Engineer: The target is a DUF3783 domain-containing protein from Clostridium: MNSSKNILVYGVEPSKILFLNSFFSKNRLPSCNCIDDSMENMIMSDILKDASKNTKCSSSKQSIIIFNNLSQVEMSTAIALIKKVLKPKPIFASITPNSITWTFAQLKEELINEKKFFEGK

The starting design is an 85-residue minibinder: WSDDEDLETYQLMTRLSNPEFMAAFRRELARRGESLEELEASLAGLSDRERDRELRHRFIEMLRDPEVRRRFRRAVRELIRREAA

In silico complex, binder last:
């Protein structure tokens, strides 16, 4: 069972990752672990097992932040801090019993689809 | 629905498999005379991912109602308050 707390970051430029990690450290939140398009075929549970090895991150038109095993308070704090650093704001999500079994490509597709649906587009 | 806080609140709750989210969803279905069990049964022919998508889309449609959004925001605030205590 994966019990560690993770903040996975997609599509955010490295200089912004540095600012986020500084804020997260001061707030007892985990450091960012980057994911990128080379990991699209990996199942999310496998990505989380190797999270510390995900050091590459580059900017993308749509950034995504994925929380694992954070409390509601922790996620609310992280979101507030992230919004200070990232413009435009990213898609926020957390790992669920369903999504932990999906590939990153599948999860990304669902998140983008959900955002479009939420916005009425 | 352009309120960024509402979207962020929804994203938090739906991505946690939180019992409070599922309870809120079940209550909103019941207010319309529907049951979660019957909704899930109607989706039995779909893949797991497709079923998950349909359930999420259904709740997003319900959140277009301001009263549903207010009740959902209240539930989330109470959960956060309990955790902070």
């Amino acid at each position: 069972m994966n019990s560690s707390k993770n903040i996975l970051v997609y599509g955010v430029e490295p200089s912004k990752i540095l600012f986020l990690n500084s804020f997260f450290s001061k707030n007892r939140l985990p450091s960012c672990n980057c994911i990128d398009d080379s990991m699209e075929n990996m199942i999310m549970s496998d990505i989380l097992k190797d999270a510390s090895k995900n050091t590459k991150c580059s900017s993308s038109k749509q950034s995504i932040i994925i929380f694992n095993n954070l409390s509601q308070v922790e996620m609310s704090t992280a979101i507030a801090l992230i919004k200070k650093v990232l413009k435009p704001k990213p898609i926020f999500a957390s790992i669920t019993p369903n999504s932990i079994t999906w590939t990153f490509a599948q999860l990304k597709e669902e998140l983008i689809n959900e955002k479009k649906f939420f916005e009425g587009k | 629905w352009s309120d960024d806080e509402d979207l962020e609140t929804y994203q938090l709750m739906t991505r946690l498999s939180n019992p409070e989210f599922m309870a809120a969803f079940r209550r909103e279905l019941a207010r319309r005379g529907e049951s979660l069990e019957e909704l899930e049964a109607s989706l039995a022919g779909l893949s797991d991912r497709e079923r998950d998508r349909e359930l999420r889309h259904r709740f997003i449609e319900m959140l277009r109602d301001p009263e549903v959004r207010r009740r959902f925001r209240r539930a989330v605030r109470e959960l956060i308050r309990r955790e902070a205590a």

Where does it sit?

Analyst: Its fourth helix lies along the target's Trp102, acidic Glu110 and Glu114, and aromatic Phe117 and Phe118. Its N-terminal stretch reaches target Ile79 and Phe92, and its fifth helix meets target Gln72. All structures and outcomes here are computed, not measured. Each step is compared with the reference, the best design so far.

Engineer: On the binder, Glu8 pairs with target Lys83, Asp52 touches Asn98 and Trp102, and Ile60 rests on Phe117 and Phe118. Should I expect Glu8 to Ala, Asp52 to Glu and Ile60 to Ala to change binding?

Analyst: Yes, the prediction is far worse. The Lys83 salt bridge goes, Glu52 finds no steady partner, and Ala60 reaches only Phe118. Any of these losses could contribute.

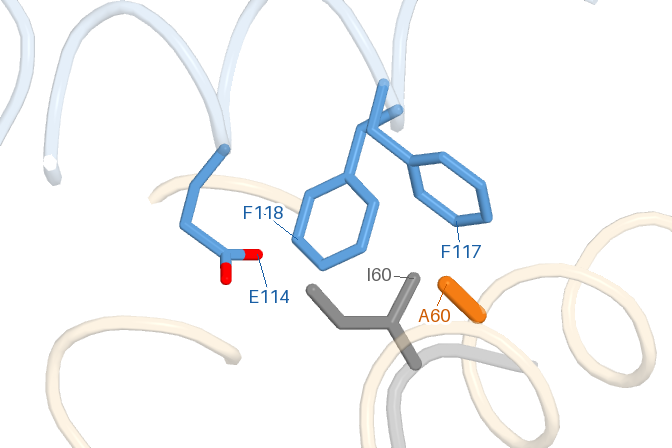
Ile60 to Ala near target Glu114, Phe117 and Phe118, with the old side chain gray, the new orange and target residues blue. Only one of the repeated predictions is pictured each time, with dashes for its possible hydrogen bonds; the text counts only contacts that most of the models share.

Engineer: Binder Ser17 touches target Pro97, while Arg49 lies against Trp102 and Gln106 and pairs with Glu109 and Glu110. Are Ser17 to Gln, Arg49 to Lys and Asp52 to Met likely to be harmful?

Analyst: Yes, predicted binding falls sharply. Lys49 keeps only Trp102, Met52 loses the hydrogen bond to Asn98, and Gln17 merely grazes the target. The lost polar contacts probably matter.

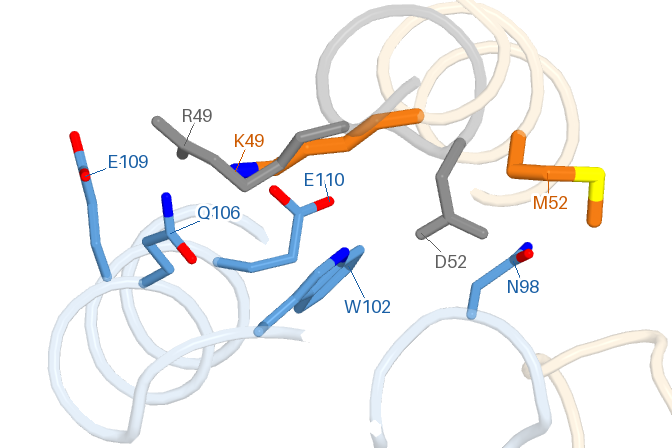
Arg49 to Lys and Asp52 to Met near target Asn98, Trp102, Glu109 and Glu110.

Engineer: Binder Arg73, in the fifth helix, has no steady target contact. Would I regret ordering Arg73 to Glu?

Analyst: No, predicted binding improves, and this becomes the reference. Glu73 makes no steady contact either, but binder Gln11 gains target Ile91, and Leu12's backbone bonds to Glu114. The effect seems indirect, and the contacts don't reveal its cause.

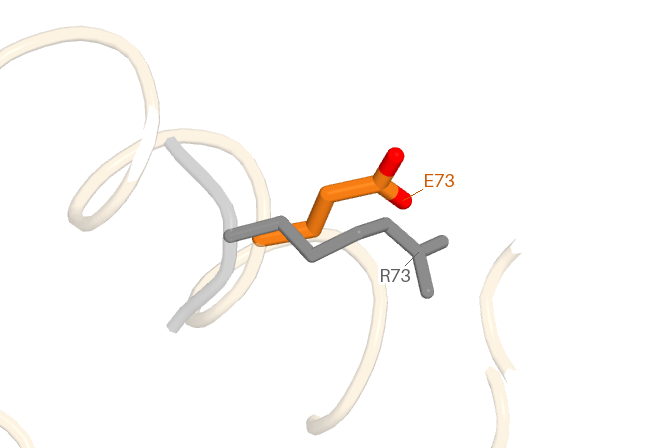
Arg73 to Glu, with no target residue close enough to draw.

Engineer: So if I introduce Arg49 to Asp, where the binder meets target Trp102, Gln106 and two glutamates, does binding go down?

Analyst: Yes, it is predicted to drop. Asp49 hydrogen-bonds to Asn98 and Trp102, but the salt bridges vanish. A short acid probably suits this acidic patch poorly.

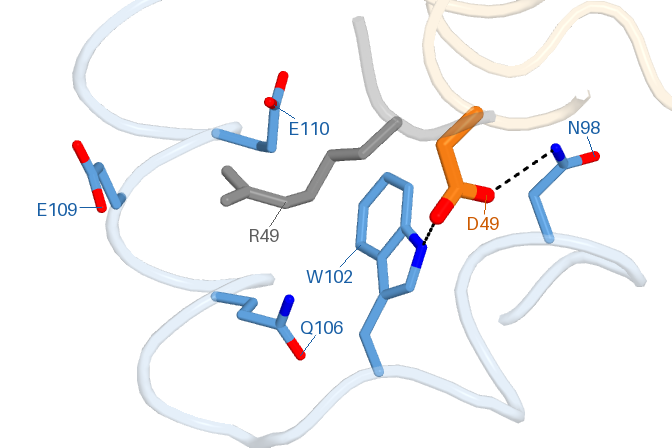
Arg49 to Asp near target Asn98, Trp102, Glu109 and Glu110.

Engineer: In the reference, binder Gln11 touches target Ile91 and Phe92, Met13 nestles among Trp102, Leu107, Glu110 and Leu111, and His57 lies on Phe117. How does binding shift with Gln11 to Tyr, Met13 to Phe and His57 to Arg?

Analyst: Downward, in the model. Arg57 keeps Phe117, but neither new aromatic holds a steady contact. The rings may be too bulky there, though no substitution is isolated.

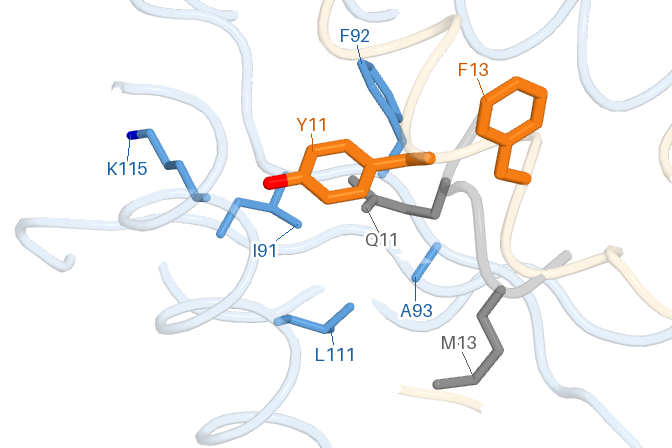
Met13 to Phe and Gln11 to Tyr near target Ile91, Phe92 and Leu111, with the old binder laid onto the new pose.

Engineer: Binder Arg53 forms a salt bridge with target Glu110. Rate Arg53 to Tyr: helps, hurts, or neutral?

Analyst: It hurts badly in the prediction, leaving no reliable placement for the binder. Tyrosine cannot supply the positive charge, which suggests that this pairing helps anchor the helix.

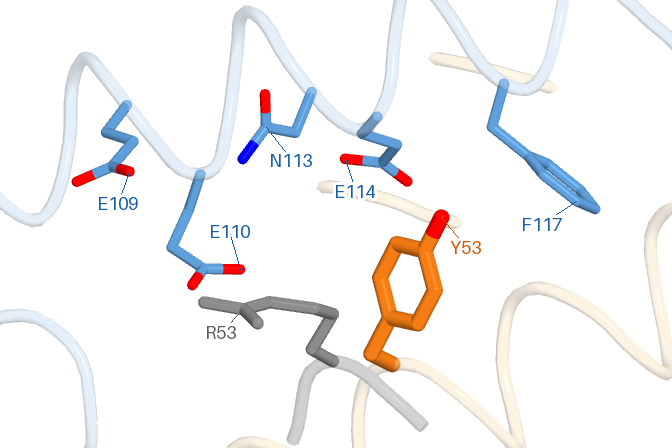
Arg53 to Tyr near target Glu109, Glu110 and Glu114.

Engineer: Should I expect Arg49 to Ala, shortening the binder's link to target Trp102, Gln106 and the glutamates, to leave binding intact?

Analyst: No, predicted binding worsens. Ala49 touches only Trp102. With no negative charge introduced, the loss suggests that arginine's own contacts are valuable.

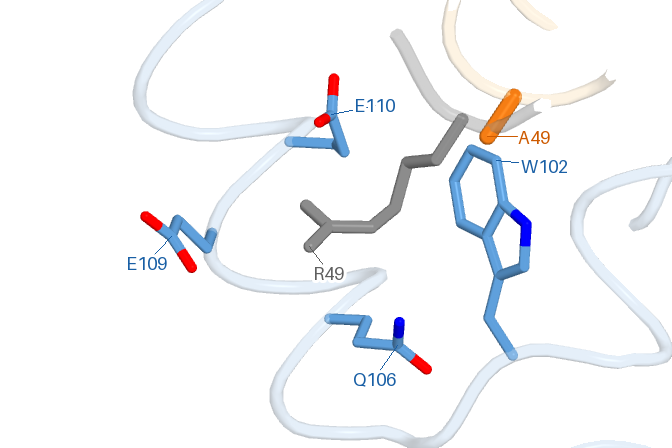
Arg49 to Ala near target Trp102, Gln106, Glu109 and Glu110.

Engineer: Is His57 to Gln, where the binder rests on target Phe117, likely to be harmful?

Analyst: Yes, likely harmful. Gln57 still touches Phe117, but binder Met13 loses Trp102 and Leu107. Histidine's ring may seat the helix better, although the local contacts don't settle it.

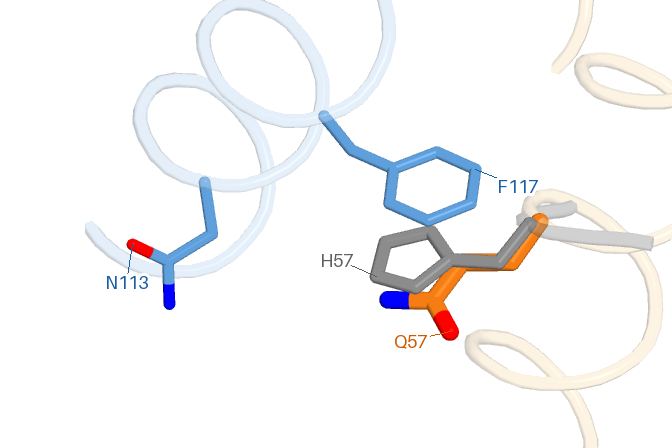
His57 to Gln near target Asn113 and Phe117.

Engineer: Binder Tyr10 now just brushes target Gln72, Ser76 and Ile79, Leu12's backbone bonds to Glu114, and Phe21 grazes Gln72. Would I regret Tyr10 to Arg, Leu12 to Val and Phe21 to Leu?

Analyst: No, predicted binding improves, and all three enter the reference. Arg10 hydrogen-bonds to Gln72 and Ser76 and lies along Met75 and Ile79. Val12 keeps the backbone bond and adds Phe118, while Leu21 has no steady contact. Binder Asp4 also gains a bond to Ser76. Arginine's long stem and polar tip plausibly suit that mixed surface, but the credit belongs to the set.

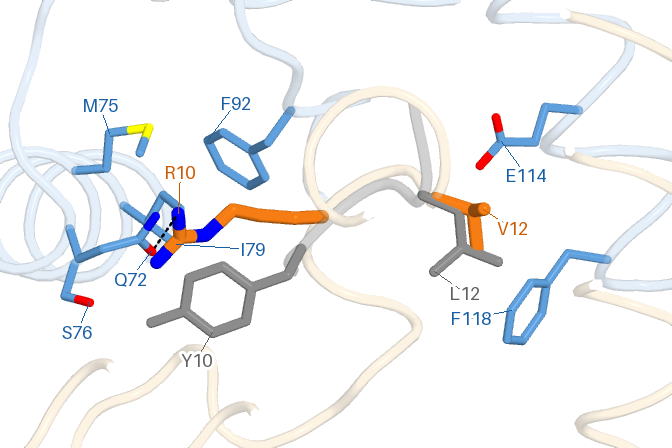
Tyr10 to Arg and Leu12 to Val near target Gln72, Met75, Ser76, Ile79 and Phe118.

Engineer: Binder Gln11 now sits among target Ile91, Ala93, Leu111 and Glu114, bonding backbone to backbone with Phe92. Arg49 holds Trp102, Gln106 and Glu110, and Leu79 touches Gln72. With Gln11 to Ala, Arg49 to Tyr and Leu79 to Met, does binding go down?

Analyst: Yes, steeply in the prediction, and the binder's position becomes uncertain. Stripping two well-connected side chains together may be the cause.

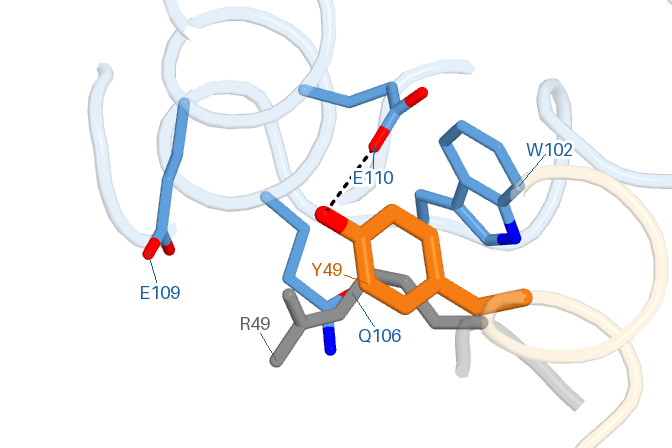
Arg49 to Tyr near target Trp102, Gln106, Glu109 and Glu110.

Engineer: Binder Arg10 bonds to target Gln72 and Ser76, Gln11 sits by Phe92, and His57 touches Phe117 and now bonds to Asn113. How does binding shift with Arg10 to Met, Gln11 to Tyr and His57 to Arg?

Analyst: It is predicted to shift downward, and the binder repositions. Met10 has no steady partner, Tyr11 contacts only Glu114, and Arg57 keeps Phe117 without Asn113. Several lost hydrogen bonds may share the blame.

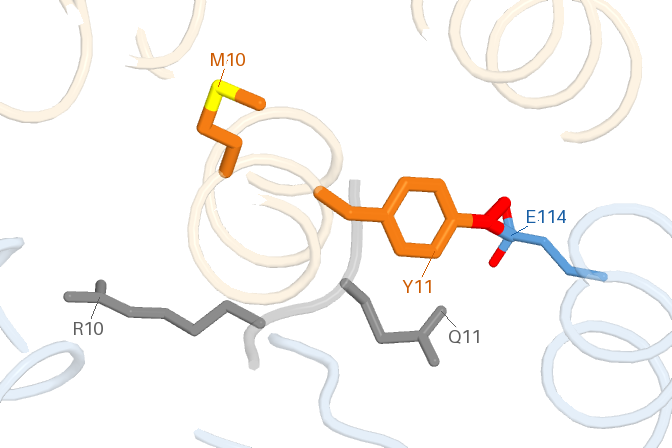
Gln11 to Tyr and Arg10 to Met with target Glu114, the old binder laid onto the new pose.

Engineer: Besides Arg10 at target Gln72 and Ser76, binder Arg56 pairs with Glu110 and Glu114, and Arg64 bonds to Phe117's backbone. How do you rate Arg10 to Lys, Arg56 to Met and Arg64 to Lys?

Analyst: They hurt greatly in the model, and the binder moves. Lys10 loses steady contact, Met56 touches Glu114 without salt bridges, and Lys64 only skims Phe117 and Gly120. Arginine's forked, charged tip probably offers bonds these replacements cannot match.

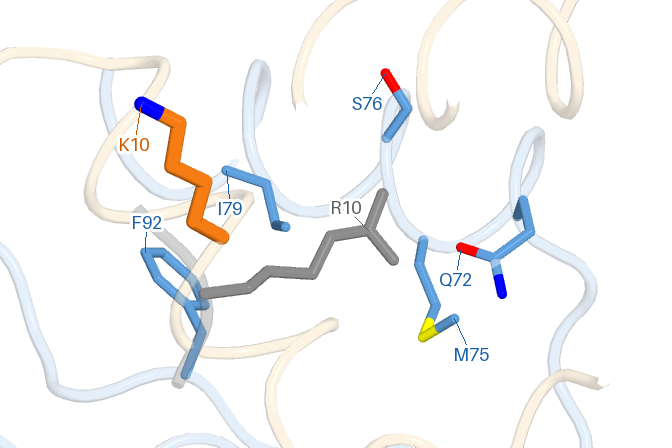
Arg10 to Lys near target Gln72, Met75, Ser76 and Ile79.

Engineer: Binder Thr9 touches target Ile79 and bonds to Lys83, while Arg10 and Leu79 both meet Gln72. Should I expect Thr9 to Met, Arg10 to Tyr and Leu79 to Ile to change binding?

Analyst: Yes, for the worse, as computed. Met9 keeps Ile79 but not Lys83, Tyr10 has no steady contact, and Ile79 of the binder still touches Gln72. This fits a need for hydrogen bonds from the loop, without singling out one position.

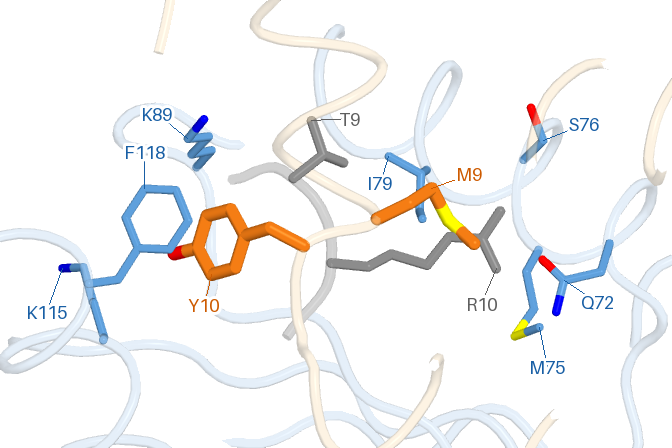
Arg10 to Tyr and Thr9 to Met near target Gln72, Ser76 and Ile79.

Engineer: Is Arg49 to Lys alone, where the binder meets target Trp102, Gln106 and Glu110, likely to be harmful?

Analyst: Yes, predicted binding declines. Lys49 pairs with both Glu109 and Glu110 and keeps Trp102, but loses Gln106. Charge alone seems insufficient; arginine's reach and flat tip may fit better.

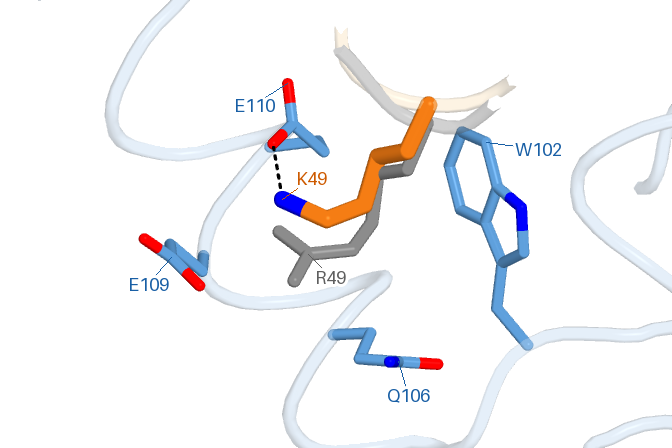
Arg49 to Lys near target Trp102, Gln106, Glu109 and Glu110.

Engineer: Binder Glu8 now touches target Phe118, Ile60 covers Glu114, Phe117 and Phe118, and Glu83 bonds to the backbone of Gln72 and Val73. Would I regret Glu8 to Asn, Ile60 to Val and Glu83 to Asn?

Analyst: Probably; predicted binding is far worse, with no dependable binding arrangement. All three side chains shorten, perhaps loosening several contacts at once.

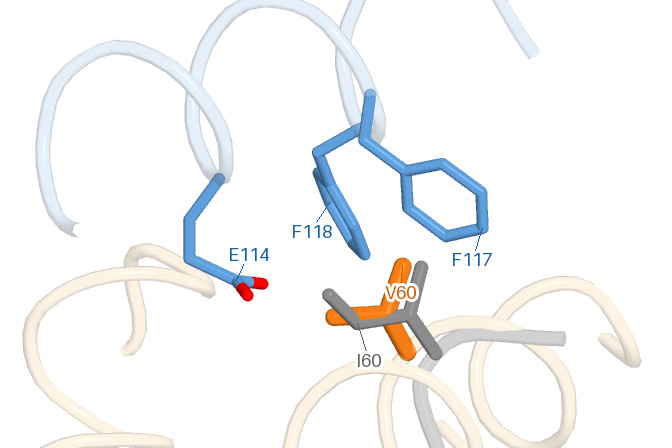
Ile60 to Val near target Glu114, Phe117 and Phe118.

Engineer: If I introduce His57 to Met, where the binder touches target Phe117 and bonds to Asn113, does binding go down?

Analyst: Yes, it is expected to drop. Met57 keeps Phe117 but loses the Asn113 bond. Since glutamine also fares worse, histidine's combination of ring and polarity may be what counts.

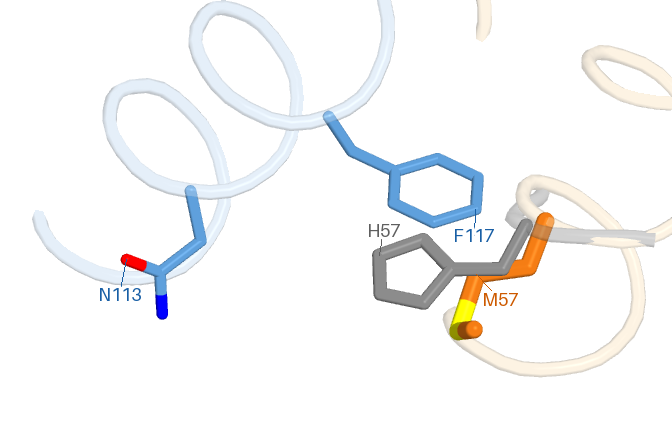
His57 to Met near target Asn113 and Phe117.

Engineer: Which design comes out best?

Analyst: The one carrying Tyr10 to Arg, Leu12 to Val, Phe21 to Leu and Arg73 to Glu. It is predicted to bind far better than the start, with a confidently modelled interface: WSDDEDLETRQVMTRLSNPELMAAFRRELARRGESLEELEASLAGLSDRERDRELRHRFIEMLRDPEVRRRFERAVRELIRREAA

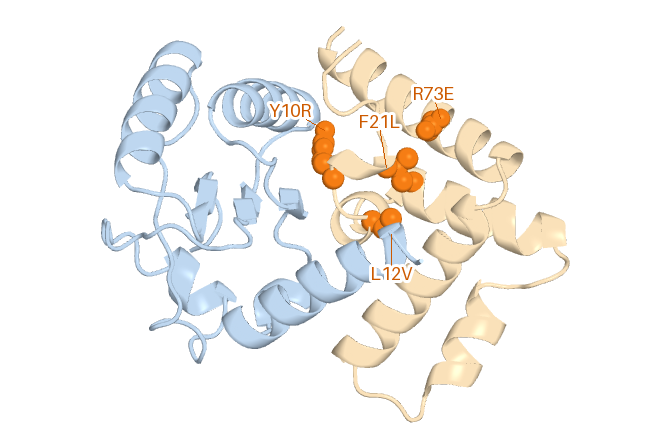
The final complex, target pale blue and binder pale orange, with side chains that differ from the start as orange spheres.

Engineer: What does this target want from a binder?

Analyst: The predictions favor arginines at binder positions 49 and 53, facing target Glu110, and histidine at 57, against Asn113 and Phe117. Single substitutions support those choices, as they do the indirect benefit of Glu73.

Combined substitutions give less specific support for Arg56 at the glutamates, Asp52 at Asn98, and hydrophobic Ile60 on the two phenylalanines. Near the binder's N-terminus, they favor Arg10 across target Gln72 to Ile79, Gln11 beside Phe92, Val12 on Phe118 and flexible Met13 against Trp102 and Leu111.

They argue against removing positive charge opposite the acidic patch, treating lysine as equivalent to arginine, placing aromatic rings at 11 and 13, or shortening several contacting side chains together.